The target is a bacterial YdhG-like domain-containing protein: MSKLKITTNPEFEAKLETYPDFVRDKLKDLRELVIETAEEIPEITDLEETLKWGEPSFLTKTGSTLRMDWKKKNPNQYQMYFKCTSRLVETFKLVFGDLFEYEKNRAIIFQLDQEIPVIELKKCIKATLMYHKVKNDLTLGI

The starting design is a 63-residue minibinder: GEYMKYTMDELAAMIKERLGLTNDELKDYYKYNYSMEVDDNGKVIPDPDLDEDDLIAIAKDVQ

The two are predicted to dock like this:
Amino acid sequence: MSKLKITTNPEFEAKLETYPDFVRDKLKDLRELVIETAEEIPEITDLEETLKWGEPSFLTKTGSTLRMDWKKKNPNQYQMYFKCTSRLVETFKLVFGDLFEYEKNRAIIFQLDQEIPVIELKKCIKATLMYHKVKNDLTLGI
Amino acid sequence: GEYMKYTMDELAAMIKERLGLTNDELKDYYKYNYSMEVDDNGKVIPDPDLDEDDLIAIAKDVQ
Repeated sequence: MSKLKITTNPEFEAKLETYPDFVRDKLKDLRELVIETAEEIPEITDLEETLKWGEPSFLTKTGSTLRMDWKKKNPNQYQMYFKCTSRLVETFKLVFGDLFEYEKNRAIIFQLDQEIPVIELKKCIKATLMYHKVKNDLTLGI
Repeated sequence: GEYMKYTMDELAAMIKERLGLTNDELKDYYKYNYSMEVDDNGKVIPDPDLDEDDLIAIAKDVQ
């Protein structure tokens, strides 16, 4: 059984509380999915929660930085962000197609009223948290 | 001849100059094109997530 140590910057928690009520729980649900995914991966013993560009961000020693946010200019959606120079989003497009909505090679877009495809999103999260271990696999282990 | 290698800060300065960017615009450029942080002085913040794909993308933009 792996025990995950989560180190959370206080500014990460503070940022989550700044979101409007209608999207705050959605972002907290995404946070829980990231934590749950990390707990299921034996190689991941540490997860850091911090801010990058003022956006809630998740770091592992084996992975690429995973971020999430809601932007005021697009109030009816929220997003997960992935390193745009990685093969992550392009691989998600290849494997999952239009199951997700994407922004370029940098994001998965969620509409507020969307039911999240949890199984498939957790595969995207796992590939991200393990990116440097799977980046040479054709589909990143997906 | 001898090959010159540039630091990350030197590459950022070259991109800034080539594209005519302010430091704020350089910060946005690095965020959206490389997912990398740049400080207010145009210096690249160390990125433990940096890999070969990042270097290839930056090198292409400097050409």

The target site is rich in positive charge, with K52, K71, K83, R106 and K135 alongside the rings of W53 and H132 and the hydroxyls of S64 and T85. The binder meets it with its second and third helices and the long loop between them. Every structure and outcome here is computed, and nothing has been measured in a lab. Each variant is compared with the parent, the best design up to that point.

Problem: Binder D9, in helix 1, has no steady target contact, and M36, in the loop, grazes target W53 and K83. If we make D9N/M36V, do we lose predicted affinity?

Solution: No, we gain it, and this variant becomes the parent. N9 makes no steady contact and V36 only brushes W53. Elsewhere, binder D47 switches its salt bridge from target K83 to K52, D49 gains a backbone hydrogen bond to K83, and D53 pairs with K135, while D51 stops resting against H132. The loop may be settling differently, though neither change can be credited alone.

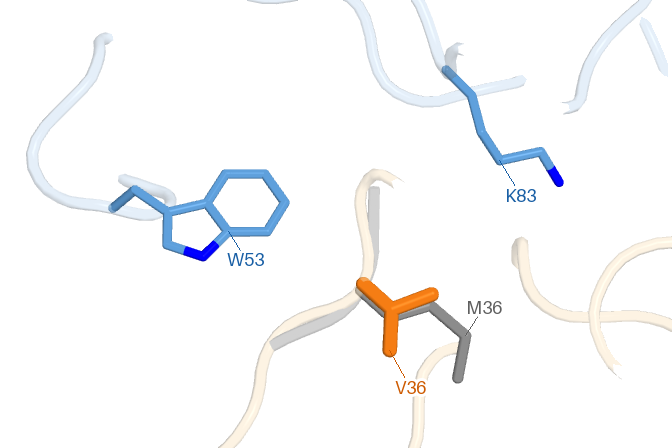
M36V near target W53 and K83, with the old side chain gray, the new one orange and target residues blue. Dashes in these pictures mark polar contacts in a single prediction; the text follows the consensus of the predictions, so the two can differ.

Problem: Binder V36 brushes target W53. Does V36W sort as a stronger binder, a weaker binder or no change?

Solution: A much weaker binder, by prediction. The variant cannot be placed reliably on the target, perhaps because this part of the loop has no room for an indole ring.

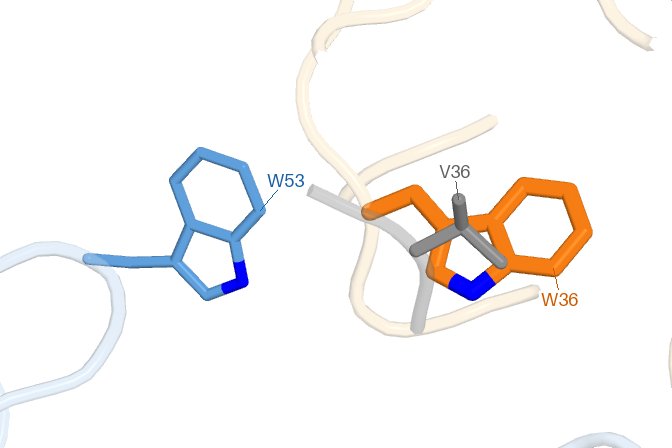
V36W beside target W53.

Problem: Binder I15, in helix 1, has no steady target contact, while D53, in helix 3, pairs with target K135. Is I15A/D53E a help, a hindrance or neither?

Solution: A large hindrance to predicted binding. Neither new residue keeps a target contact, so the salt bridge goes even though the charge stays. Glutamate's extra length may misplace the acid, or alanine may weaken the binder's own packing.

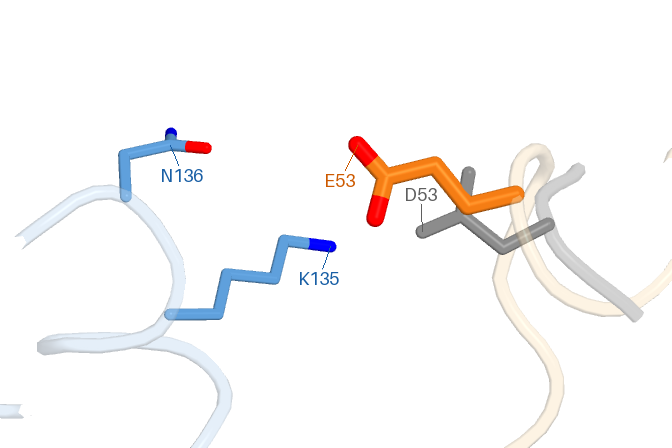
D53E with target K135 and N136.

Problem: Binder V36 lightly touches target W53, as A57 in helix 3 does T85. Does V36I/A57I give better affinity than the parent has?

Solution: Yes, better predicted affinity, and both changes carry forward. I36 only skims W53 and K83, while I57 packs against T85. A larger hydrophobic side chain reaching the threonine is a plausible cause, but it is not tested alone.

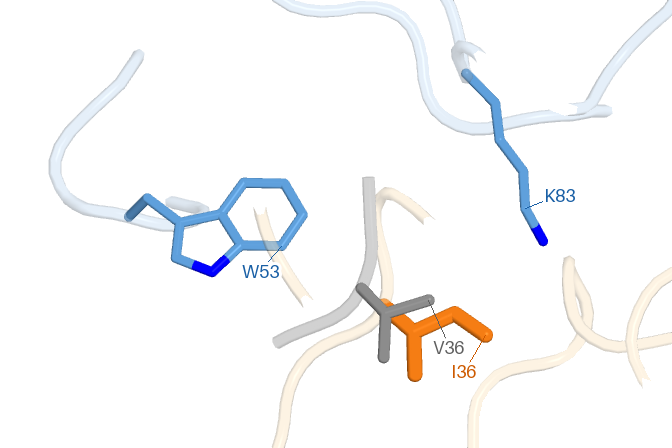
V36I with target W53 and K83.

Problem: Binder N33, in helix 2, grazes target C84 and T85, and loop residue P48 grazes H132. If we make N33D/P48E, do we lose affinity?

Solution: Yes, predicted affinity falls sharply, and no dependable binding pose emerges. Such light contacts do not explain the loss, though removing proline may loosen the loop.

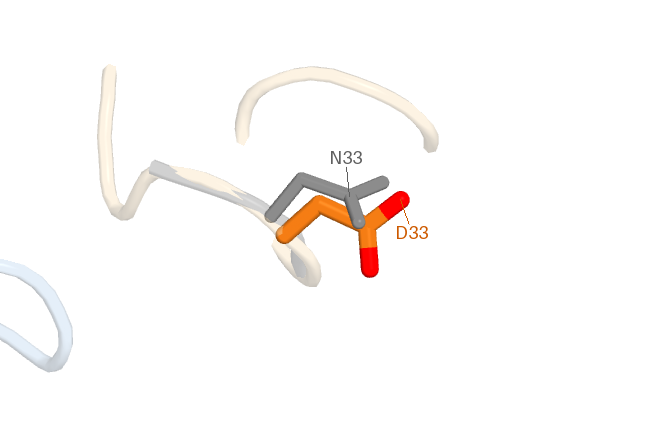
N33D, laid onto the parent's pose.

Problem: Binder D49, in the loop, lies against target S64 and hydrogen-bonds to S64, H132 and the backbone of T65. It also holds K83 by a salt bridge and a backbone hydrogen bond. Which bin takes D49T: stronger, weaker or unchanged?

Solution: Far weaker in the prediction, with the binder's position uncertain. Threonine is neutral and branched, so it probably cannot serve all the partners that the carboxylate does.

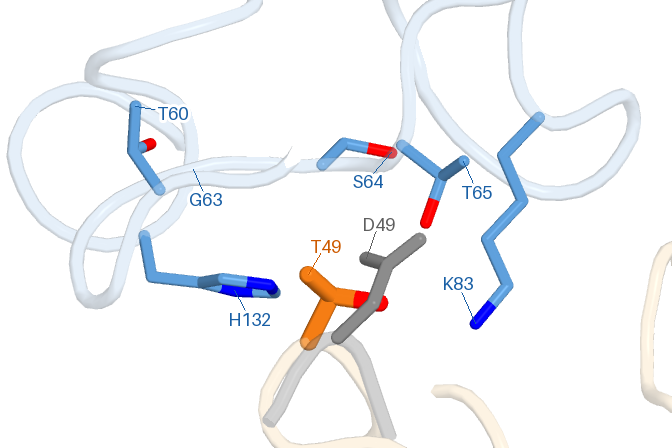
D49T on the parent's pose, among target S64, T65, K83 and H132.

Problem: Binder E37, in the loop, rests against target K52 and W53 and forms a salt bridge with K52. What is your verdict on E37F: help, hindrance or neither?

Solution: A severe hindrance to modelled binding, leaving no trustworthy pose. A phenyl ring could in principle pack against tryptophan, but it cannot replace the charge pair with K52, which seems to matter more.

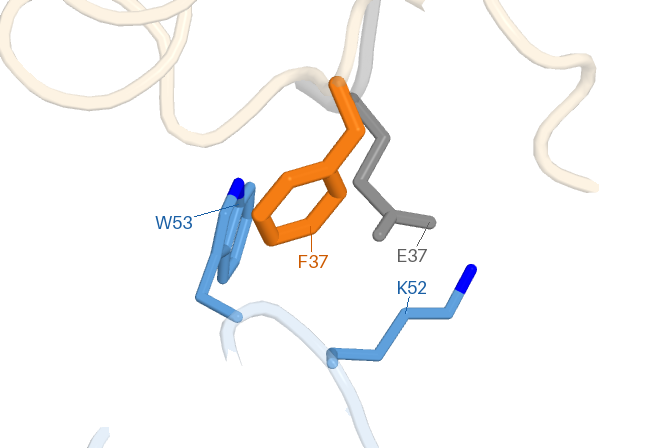
E37F on the parent's pose, beside target K52 and W53.

Problem: Binder S35, in the loop, sits against target K83 and hydrogen-bonds to the backbone of C84. Does S35M improve on the parent's affinity?

Solution: No, predicted affinity is far poorer. M35 touches more of the target, packing against W53, R67, K83 and C84, but the hydrogen bond is gone. A small, well-placed hydroxyl appears to be worth more here than extra contact.

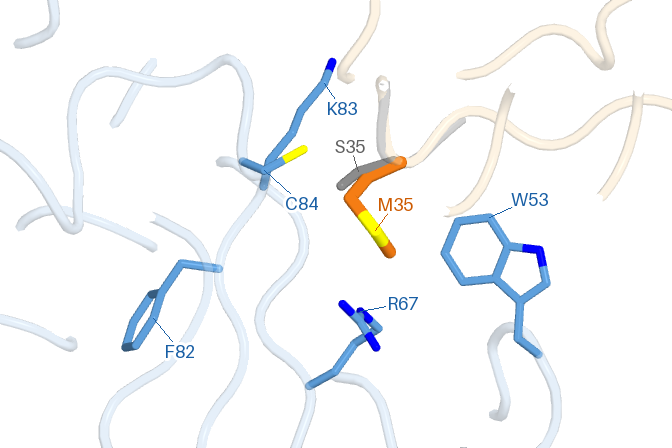
S35M among target W53, R67, F82, K83 and C84.

Problem: Binder N33 just reaches target C84 and T85, and I36 skims W53 and K83. If we make N33Q/I36Q, do we lose affinity?

Solution: Yes, computed affinity drops steeply, and the complex becomes uncertain. Glutamine at 36 gives up a branched hydrophobic side chain that may brace the loop, but the longer amide at 33 could also be responsible.

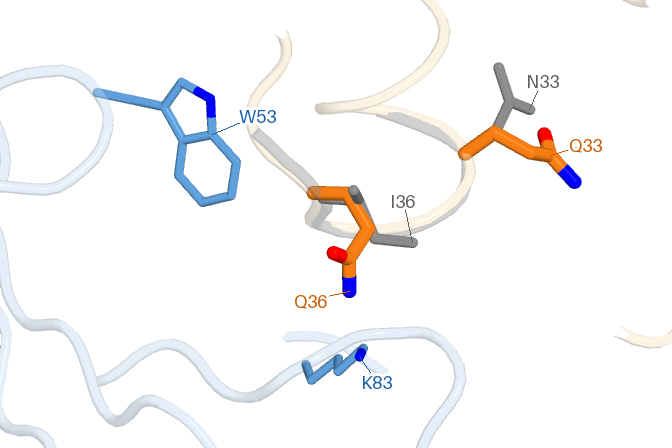
N33Q/I36Q on the parent's pose, with target W53 and K83.

Problem: In the binder's loop, D47 forms a salt bridge with target K52, and D51 with K135. Does D47M/D51L count as stronger, weaker or no change?

Solution: A much weaker predicted binder, with no reliable placement. Neither hydrophobic replacement can form a salt bridge, which likely costs the loop its attraction to these lysines. The share of each change is unknown.

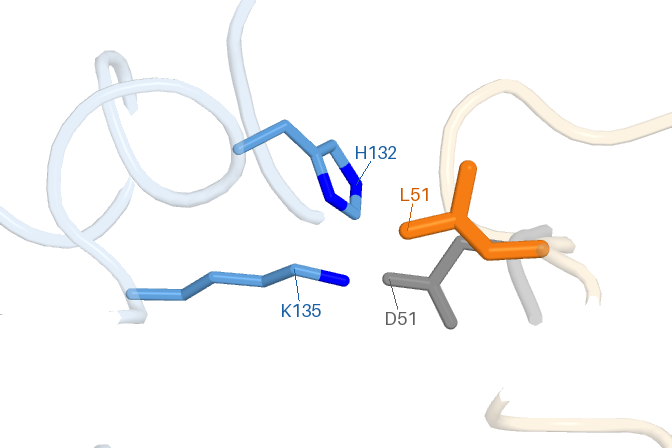
D51L on the parent's pose, near target H132 and K135.

Problem: Binder K31, in helix 2, lies against target W53. Would you call K31L a help, a hindrance or neither?

Solution: A major hindrance to predicted binding, and the pose is unresolved. Leucine looks a natural partner for tryptophan, but lysine's slender chain may fit the ring better, and its charge can reach target E55, as it does in the starting design.

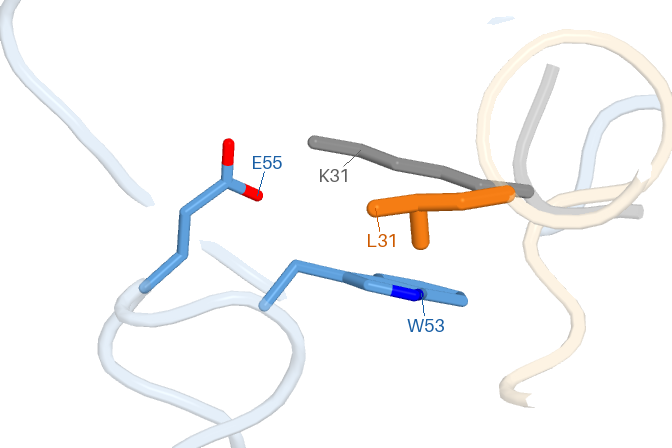
K31L on the parent's pose, with target W53 and E55.

Problem: Binder K31 leans on target W53, while D49 engages S64, T65, K83 and H132. Does K31V/D49Q give better affinity than the parent has?

Solution: No, expected affinity is much poorer, and no convincing complex forms. Valine lacks lysine's reach, and glutamine is longer than aspartate and uncharged. Both positions also fare badly when changed singly, so either could contribute.

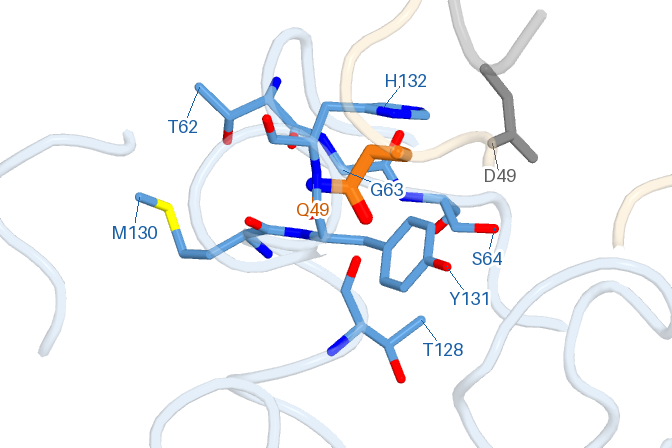
D49Q on the parent's pose, near target G63, S64 and H132.

Problem: Binder L50, in the loop, makes only glancing contact with target K83. If we make L50I, do we lose predicted affinity?

Solution: No, we gain it, and this variant becomes the parent. I50 has no steady target contact itself. Binder Y34 and S35 gain backbone hydrogen bonds to target K83, while D49 loses its own and D53 loses its salt bridge to K135. The benefit seems indirect, perhaps because branching next to the backbone adjusts the loop's shape.

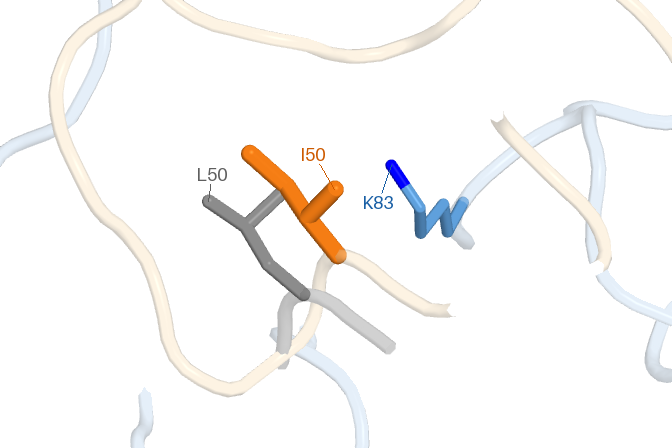
L50I near target K83.

Problem: In binder helix 2, Y32 packs against target R106, while Y34 rests on T85 and makes a backbone hydrogen bond to K83. Where does Y32L/Y34W belong: stronger, weaker or unchanged?

Solution: Far weaker, as modelled, without a dependable pose. Leucine removes an aromatic face suited to arginine, and tryptophan may be too bulky beside T85. The pair does not separate these possibilities.

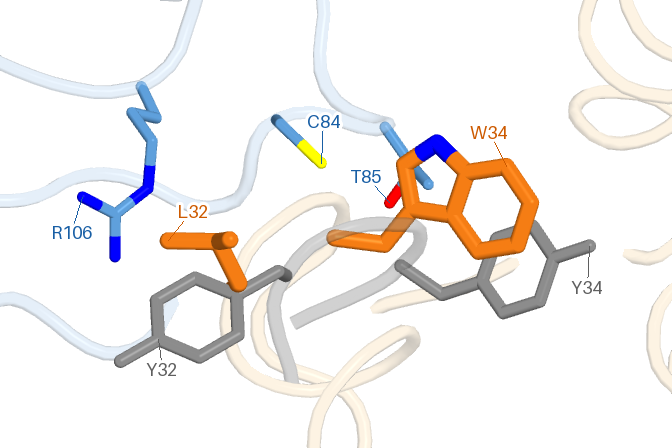
Y32L/Y34W with target C84, T85 and R106.

Problem: In this parent, binder K31 lies on target W53 and pairs with E55, close to the like charge of K71. Binder E52, in helix 3, has no steady target contact. Is K31R/E52D a help, a hindrance or neither?

Solution: A large predicted hindrance, and the binder's placement is in doubt although both charges are kept. Arginine's broad head may fit poorly among those neighbors, or aspartate may destabilize helix 3.

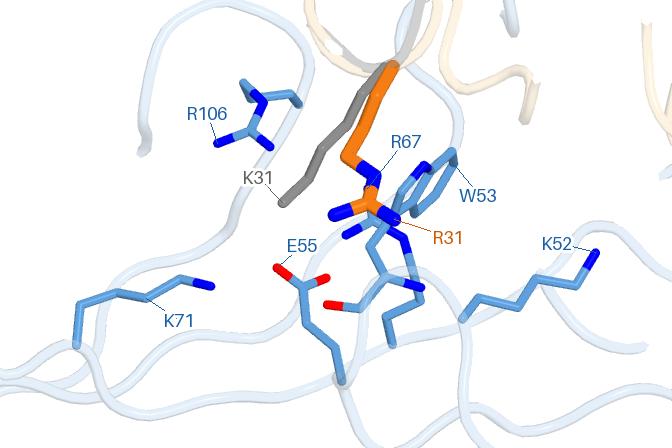
K31R on the parent's pose, near target W53, E55 and K71.

Problem: Binder S35 nestles against target K83 and hydrogen-bonds with K83 and C84, while D47 pairs with K52. Does S35I/D47W beat the parent's affinity?

Solution: No, computed affinity is far poorer, with no clear docking position. The variant trades a hydroxyl and a charge for bulk, so lost polar contacts and crowding are both plausible causes.

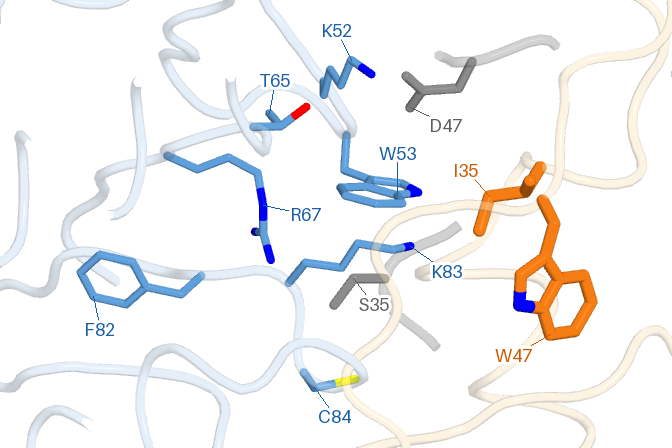
S35I/D47W on the parent's pose, with target K52, W53, K83 and C84.

Problem: Binder N33 brushes target C84 and T85, and S35 hydrogen-bonds with K83 and C84. If we make N33L/S35Q, do we lose affinity?

Solution: Yes, predicted affinity falls a long way, and the new contacts cannot be read with confidence. Glutamine can form hydrogen bonds but, like methionine and isoleucine, is larger than serine. That suggests size matters at 35, though N33L may share the blame.

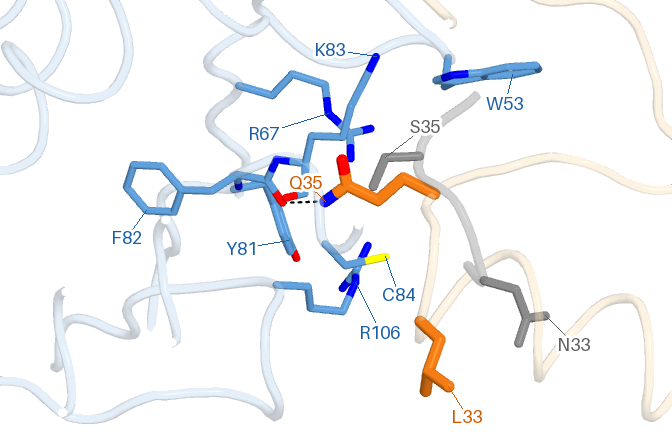
N33L/S35Q with target W53, R67, K83 and C84.

The best design overall is D9N/M36I/L50I/A57I relative to the start, and it is predicted to bind far better, with a confidently modelled interface: GEYMKYTMNELAAMIKERLGLTNDELKDYYKYNYSIEVDDNGKVIPDPDIDEDDLIIIAKDVQ

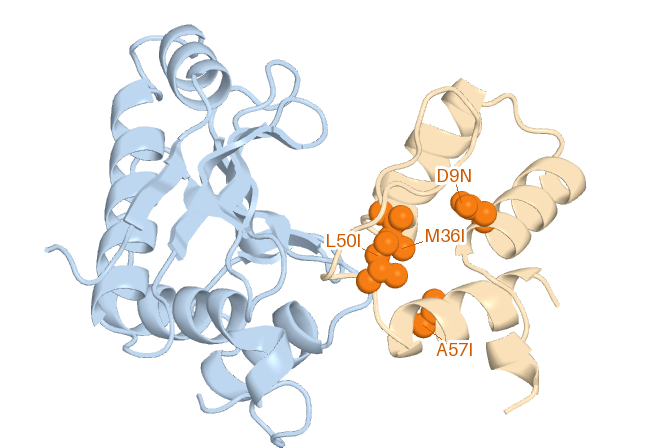
The final complex, with the target pale blue, the binder pale orange and side chains that differ from the start as orange spheres.

The predictions favor a binder that meets this target's lysines with acids: E37 and D47 for target K52, D51 for K135, and D54 for K83, with a further hydrogen bond to T85. They favor aspartate at binder position 49 for its hydrogen bonds to target S64, T65 and H132, and a small serine at 35 against K83 and the backbone of C84. On helix 2, the best design keeps lysine at 31 for target W53 and E55, and tyrosines at 32 and 34 for R106 and T85.

Around these contacts, the predictions favor modest hydrophobic changes, with isoleucine at binder positions 36, 50 and 57, although only L50I is tested alone. They argue against neutralizing the loop's interface acids, enlarging S35, replacing K31 or putting tryptophan at 36, and against giving up a well-placed polar contact for more hydrophobic surface.